# Fitting a helical minibinder to barley lipid-transfer protein 1

This site on barley non-specific lipid-transfer protein 1 posed a problem of mixed chemistry. Glycines left stretches of helical backbone exposed, and a few aliphatic side chains lay among charged and amide groups. A binder had to cover the nonpolar surface without depriving the neighboring polar groups of partners. All structures described here, and all gains, losses and neutral effects, were computational estimates rather than measurements.

Target sequence: LNCGQVDSKMKPCLTYVQGGPGPSGECCNGVRDLHNQAQSSGDRQTVCNCLKGIARGIHNLNLNNAASIPSKCNVNVPYTISPDIDCSRIY

Starting minibinder, 87 residues: NHSNSSGSLSQEDNILLYSQLGELIMMKRKGASKKKLRKFHKEFSKEFDDKKIKKALKEFFDYVIDNEGLSEKEIERAFKKMLKKVQ

The two are predicted to dock like this:
């Protein structure tokens, strides 16, 4: 599992995290796919750092929308998706 | 308005650069060898066609590989300097 895969799975979420409508079904499917693929603590730490980087790279990120994805998609992500995630505590 | 910004770096390239920083940091935490880091750089560089980005990436990776004792904060600082060269 690498950041190219994470970026590809999260691509459908881009308009939502920039303040658009959603999250779409495709966005939620992408988050769910990543959650299910991250079977080790190493995988979960990798996904966390990738999402942090992706969030840092997005122009005009809507923080509330990004943070809402796990709850709106019913995916138990153990951190808040943002440019400032503390990924050192993910296990 | 950001479609008209002064940035030459596309949002797609910016996202790729930042996400690959995340992966680099994880590789360093896992004790990745210099050989593995060079392989990562080579594969990451293929994601970009822009010679300016490729050159800046090479300088960044040479710095990180040659300076094994860098903290994650120092690596991020060097990364931001690299971004300034391509923005």
């Amino acid at each position: 599992l690498n950041c190219g895969q994470v970026d590809s799975k999260m691509k459908p979420c881009l308009t939502y995290v920039q303040g658009g409508p959603g999250p779409s079904g495709e966005c939620c499917n992408g988050v769910r796919d990543l959650h299910n693929q991250a079977q080790s603590s190493g995988d979960r730490q990798t996904v966390c750092n990738c999402l942090k980087g992706i969030a840092r790279g997005i122009h005009n990120l809507n923080l509330n929308n990004a943070a809402s994805i796990p709850s709106k998609c019913n995916v138990n992500v153990p951190y808040t998706i943002s440019p400032d995630i503390d990924c050192s505590r993910i296990y | 308005n950001h479609s008209n910004s002064s940035g030459s770096l596309s949002q797609e390239d910016n996202i790729l650069l930042y996400s690959q920083l995340g992966e680099l940091i994880m590789m360093k935490r896992k004790g990745a060898s210099k050989k593995k880091l060079r392989k990562f750089h080579k594969e990451f560089s293929k994601e970009f066609d822009d010679k300016k980005i490729k050159k800046a990436l090479k300088e960044f990776f040479d710095y990180v590989i040659d300076n094994e004792g860098l903290s994650e904060k120092e690596i991020e600082r060097a990364f931001k300097k690299m971004l300034k060269k391509v923005q």

## Helix 1 and its surroundings

The starting binder met the target mainly through helix 1, from Gln11 to Met26, while Glu76 on helix 4 formed a salt bridge with target Arg56.

The first mutant, Ser8Leu/Ile53Val, altered a loop residue and a helix 3 residue, neither in regular contact with the target. It was a poorer predicted binder than the starting design. No reliable binding mode emerged, which the contacts did not explain.

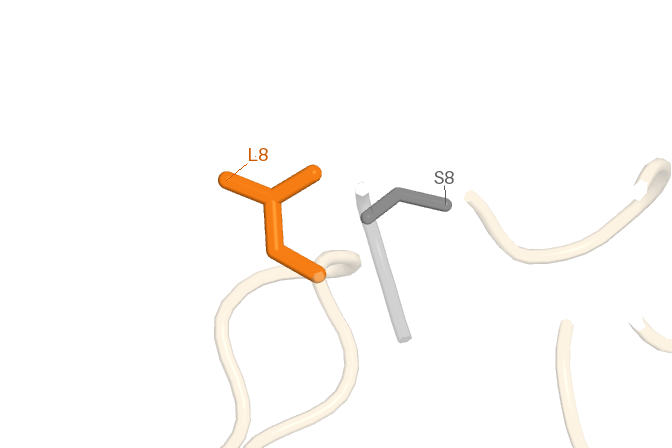
Ser8Leu, with the old side chain gray and the new one orange; target residues, blue in other close-ups, were too distant to draw. Each close-up shows one of several predicted models, with close polar atoms joined by dashes; only those that persist from model to model count as bonds in the text.

Ile15Phe/Ser19Gln/Glu23Phe/Met26Leu changed the contact face of helix 1. Ile15 had rested on target Ile54, Gly57 and Ile58, and Ser19 had grazed target Cys3, Cys50, Gly53 and Ile54. Glu23 had lain against target Asn2 and Cys3, hydrogen-bonding to the Cys3 backbone, and Met26 against target Gln45 and Asn49. The calculation strongly disfavored this mutant and found no convincing complex. Extra bulk at 15 and 19 may have held the helix away, and phenylalanine at 23 could not make a side-chain hydrogen bond.

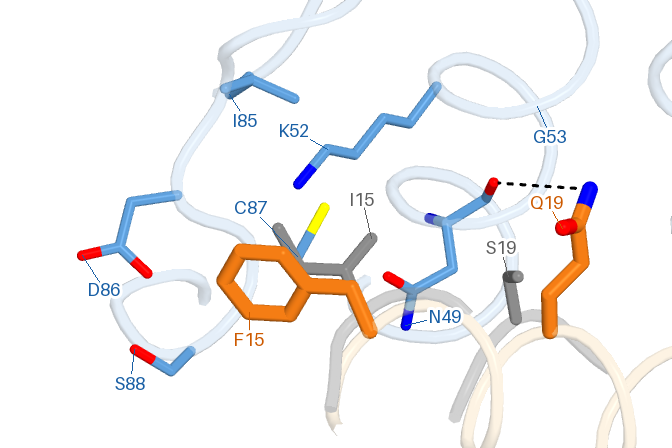
Ile15Phe and Ser19Gln, with the old binder superposed on the new pose, near target Asn49, Lys52, Gly53 and Ile85 to Ser88.

Gln11His/Leu16His/Tyr18Gln/Gly22Ser was also made from the starting design. Gln11 had hydrogen-bonded to target Gln18 and the His59 backbone, and Tyr18 had covered target Gly53, Arg56 and Gly57. Leu16 and Gly22 had only brushed target Asp7 and Asn49, respectively. The combination was computed to be neutral. His11 kept the backbone bond and lay against target Ile58 and His59, binder Gln18 still met target Gly57, and Ser22 bonded to the target Asn49 backbone. New contacts may have offset the lost aromatic surface.

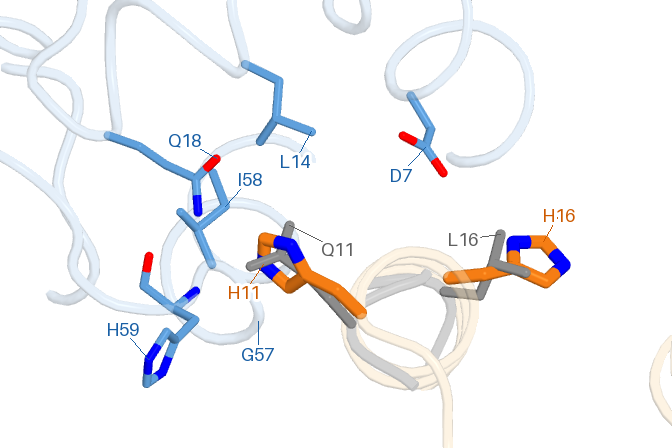
Gln11His and Leu16His beside target Asp7, Leu14, Gln18, Ile58 and His59.

## The target's Arg56 to His59 segment

In Ser3Asn/Leu21Asn/Arg29Glu/Glu76Asp, the main contact at stake was the salt bridge from Glu76 to target Arg56. Leu21 had skimmed that arginine, Arg29 had just reached target Asn49, Cys87 and Ser88, and Ser3 had no steady partner. These replacements were expected to hurt badly. The binder could no longer be placed with confidence. Aspartate keeps the charge but is a methylene shorter, so a failure to reach Arg56 was plausible, though not isolated.

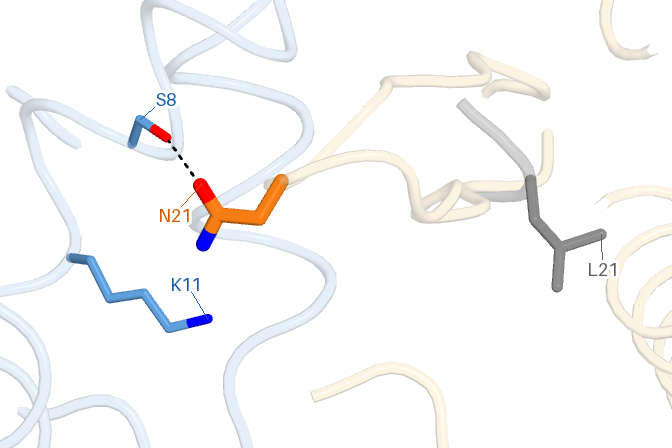
Leu21Asn, with the old binder laid over the new pose, near target Ser8 and Lys11.

Gln11His/Ile15His replaced both the glutamine bonded to target Gln18 and His59 and the isoleucine seated on target Ile54, Gly57 and Ile58. It was a far poorer predicted binder, without a dependable pose. Since His11 had been tolerated in another combination, suspicion fell on His15, whose flat, polar ring would suit an aliphatic patch poorly.

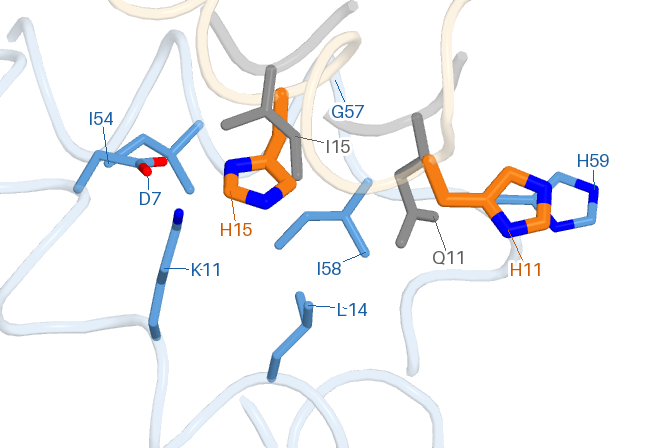
Ile15His and Gln11His near target Leu14, Ile54, Gly57, Ile58 and His59.

His2Gln/Tyr18Gln changed a loop residue with no lasting contact and removed the ring over target Gly53, Arg56 and Gly57. Predicted binding stayed level with the starting design. Binder Gln18 lay against both glycines but no longer against the arginine, and Ser19 gained a hydrogen bond to target Asp7. An amide apparently covered this flat backbone about as well as a ring.

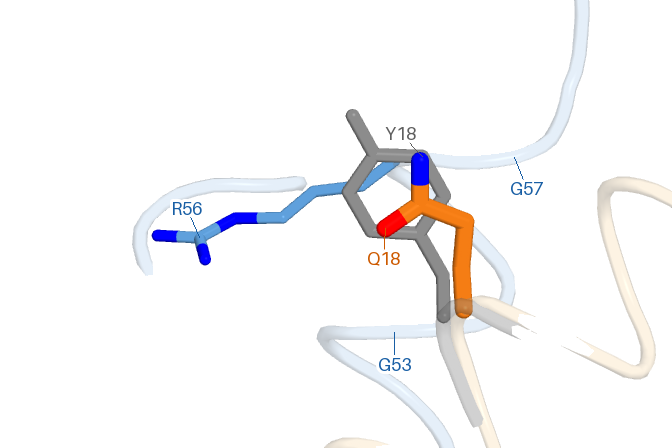
Tyr18Gln over target Gly53, Arg56 and Gly57.

Gln11Leu/Arg29Ser removed the amide that bonded to target Gln18 and His59, along with the arginine's glancing contacts around target Asn49. The calculation again had no preference. Leu11 settled against target Ile58, Ser29 had no regular partner, and binder Glu12 paired with target Lys11. Nonpolar contact and the new salt bridge may have compensated for the missing hydrogen bonds.

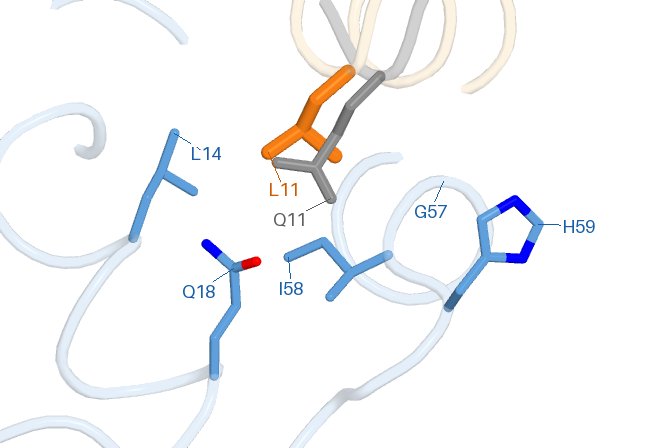
Gln11Leu among target Leu14, Gln18, Gly57, Ile58 and His59.

## The center, around target Cys3, Asp7 and Ile54

Ser6Asn/Ser19Ala replaced a loop serine without steady contacts and the helix 1 serine that grazed target Cys3, Cys50, Gly53 and Ile54. It was computed to be favorable and became the best design so far, carrying both replacements forward. Ala19 nestled against target Ile54 and Leu16 against target Asp7, while Asn6 remained unengaged. Alanine favors helices and has no hydroxyl to desolvate, making it the likelier contributor, although it was not tested alone.

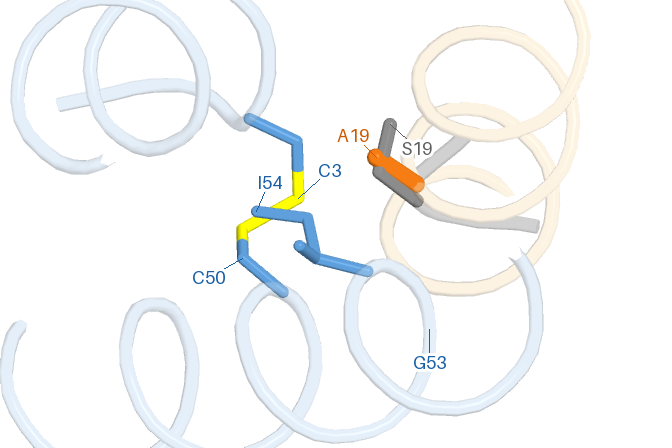
Ser19Ala facing target Cys3, Cys50, Gly53 and Ile54.

On that background, Leu16Phe/Ala19Ser/Leu21His/Phe44Leu changed the residues lying against target Asp7 and Ile54, the leucine skirting target Arg56, and a helix 2 residue outside the interface. The mutant was disfavored by the calculation. Phe16, Ser19 and His21 made only marginal contacts, and Leu44 made no steady ones. Looser central packing could have been responsible, as could a change within the binder's own fold.

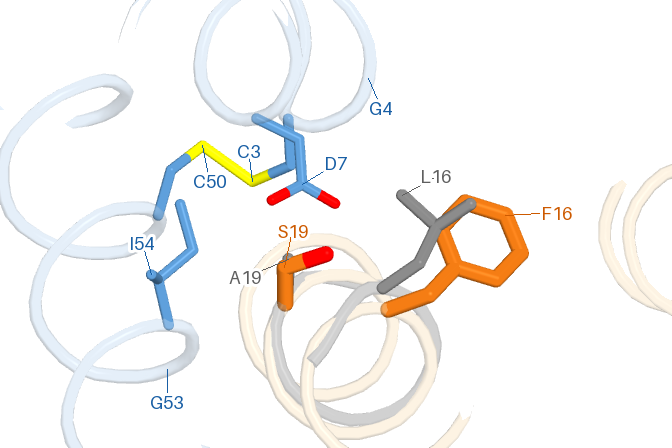
Ala19Ser and Leu16Phe near target Cys3, Gly4, Asp7 and Ile54.

Asn14Ser/Ala19Ser/Glu23Gln/Met26Ser ran along helix 1. Asn14 and Glu23 had bonded to the backbones of target Gly57 and Cys3, respectively, while Ala19 had met target Ile54 and Met26 target Asn49. The set was expected neither to help nor to hurt, and was not retained. Ser14 and Gln23 preserved the backbone bonds, Ser19 bonded to target Asp7 while staying against Ile54, and Ser26 bonded to target Thr46. Serine at 19 thus seemed acceptable when its hydroxyl found a partner.

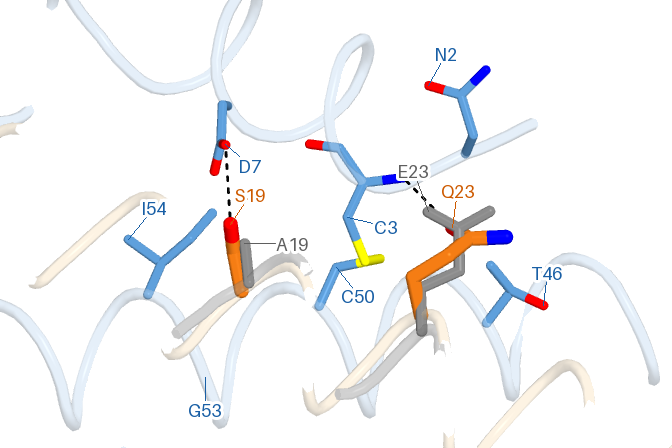
Glu23Gln and Ala19Ser with target Asn2, Cys3, Asp7, Thr46 and Ile54.

Asn4Gln/Ile15Phe/Glu23Asn/Phe44Lys combined two positions outside the interface with Ile15, on target Ile54, Gly57 and Ile58, and Glu23, on target Asn2 and Cys3. It was computed to be highly unfavorable, and no trustworthy complex formed. Phe15 may have been too bulky, Asn23 too short to reach the backbone, or Lys44 disruptive to the fold.

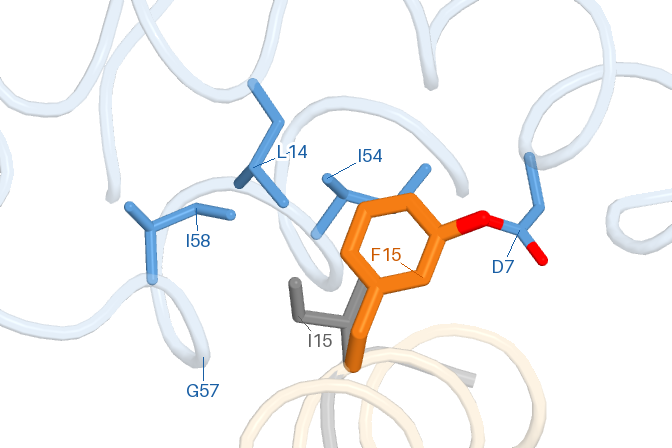
Ile15Phe beside target Asp7, Leu14, Ile54, Gly57 and Ile58.

## The target's amino terminus and the Asn49 rim

Leu16Phe/Arg29Glu enlarged the residue resting on target Asp7 and reversed the charge of one brushing target Asn49. This was a better predicted binder, and both replacements joined the best design so far. Phe16 only skimmed target Gly4 and Asp7, and Glu29 had no steady partner. Elsewhere, binder Gln20 bonded to the target Gly4 backbone and Glu72 formed salt bridges with target Lys52 and Arg56, while Gln11 lost its bond to target His59. The benefit may therefore have come indirectly, through a shift in how the binder sat.

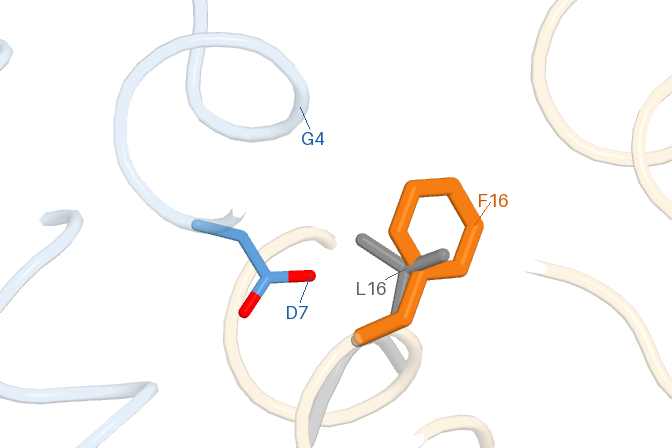
Leu16Phe next to target Gly4 and Asp7.

In Asn14Ile/Gly22Ala/Glu23Gln/Phe40Leu, Asn14 and Glu23 had supplied the backbone bonds to target Gly57 and Cys3, Gly22 had scarcely reached target Asn49, and Phe40 in helix 2 had lain outside the interface. The calculation favored the mutant, and all four replacements were kept. Gln23 held the Cys3 bond, Ile14 merely grazed Gly57, Ala22 lightly met target Cys3, Asn49, Cys50 and Gly53, and Leu40 stayed clear. Binder Ala19 gained contact with target Cys3 and Asp7, although the Glu72 salt bridges and the packing of Ile15 against target Ile54 were lost. A steadier helix and snugger center were plausible causes, but no single replacement could be credited.

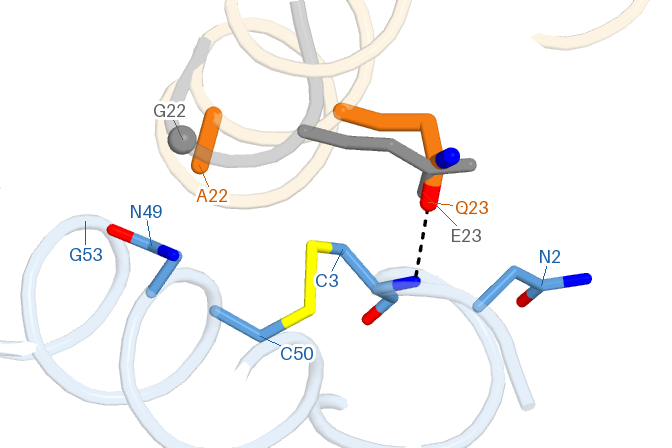
Glu23Gln and Gly22Ala facing target Asn2, Cys3, Asn49, Cys50 and Gly53.

Gln11Met/Tyr18Ile/Gln23Leu/Met26Tyr started from this new design. Gln11 had bonded to target Gln18, Tyr18 had covered target Arg56 and Gly57, Gln23 had bonded to target Cys3, and Met26 had lain on target Thr46 and Asn49. The replacements were expected to hurt severely, and left no well-defined pose. Because positions 11, 18 and 26 had accepted other side chains, the lost polar group at 23 was a reasonable suspect, though branched Ile18 or bulky Tyr26 could also have interfered.

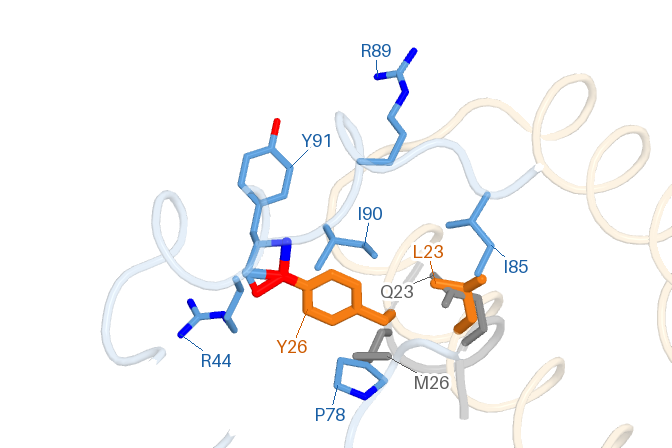
Met26Tyr and Gln23Leu, with the old binder superposed on the new pose, near target Arg44, Pro78, Ile85 and Arg89 to Tyr91.

Asn4Ser/Leu21Asn changed a loop residue and a helix 1 residue, neither now in steady contact with the target. It was computed to be neutral and was not carried forward. Neither new side chain engaged the target. With Asn21 tolerated here and Glu29 already adopted, Glu76Asp became the likeliest cause of the large predicted loss in the mutant that combined them, although the backgrounds differed.

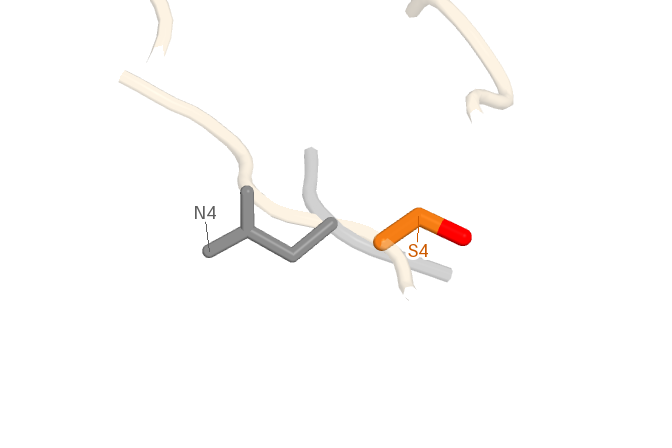
Asn4Ser, with no target residue near enough to draw.

## The interface as a whole

The best design overall carried Ser6Asn/Asn14Ile/Leu16Phe/Ser19Ala/Gly22Ala/Glu23Gln/Arg29Glu/Phe40Leu. It was a far better predicted binder than the starting design, and its interface was modelled with confidence.

Final sequence: NHSNSNGSLSQEDIIFLYAQLAQLIMMKEKGASKKKLRKLHKEFSKEFDDKKIKKALKEFFDYVIDNEGLSEKEIERAFKKMLKKVQ

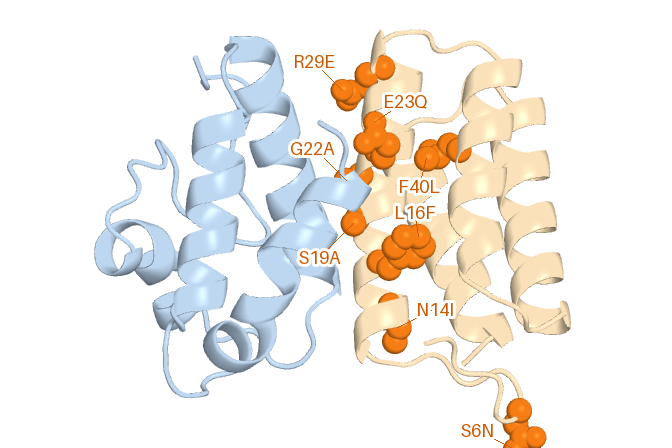
The final complex, with the target pale blue, the binder pale orange and side chains that differ from the start as orange spheres.

The predictions favored a helix lying close to the target, with small residues at its center: Ala19 against target Cys3, Asp7 and Ile54, and Ala22 beside it. On one side they favored aliphatic Ile15 against target Leu14 and Ile58. On the other they favored a long polar residue at 23, glutamine or glutamate, bonded to the target Cys3 backbone. Binder Glu76 added the salt bridge to target Arg56. Binder Gln11, Tyr18 and Met26 completed the interface but were more forgiving, with histidine or leucine at 11, glutamine at 18 and serine at 26 all appearing in neutral mutants.

The predictions argued against rings at 15, shorter or nonpolar residues at 23 and a shorter acid at 76, and less clearly against bulk at 19 or 26. Each appeared only alongside other replacements, so these cautions remained inferences from the pattern.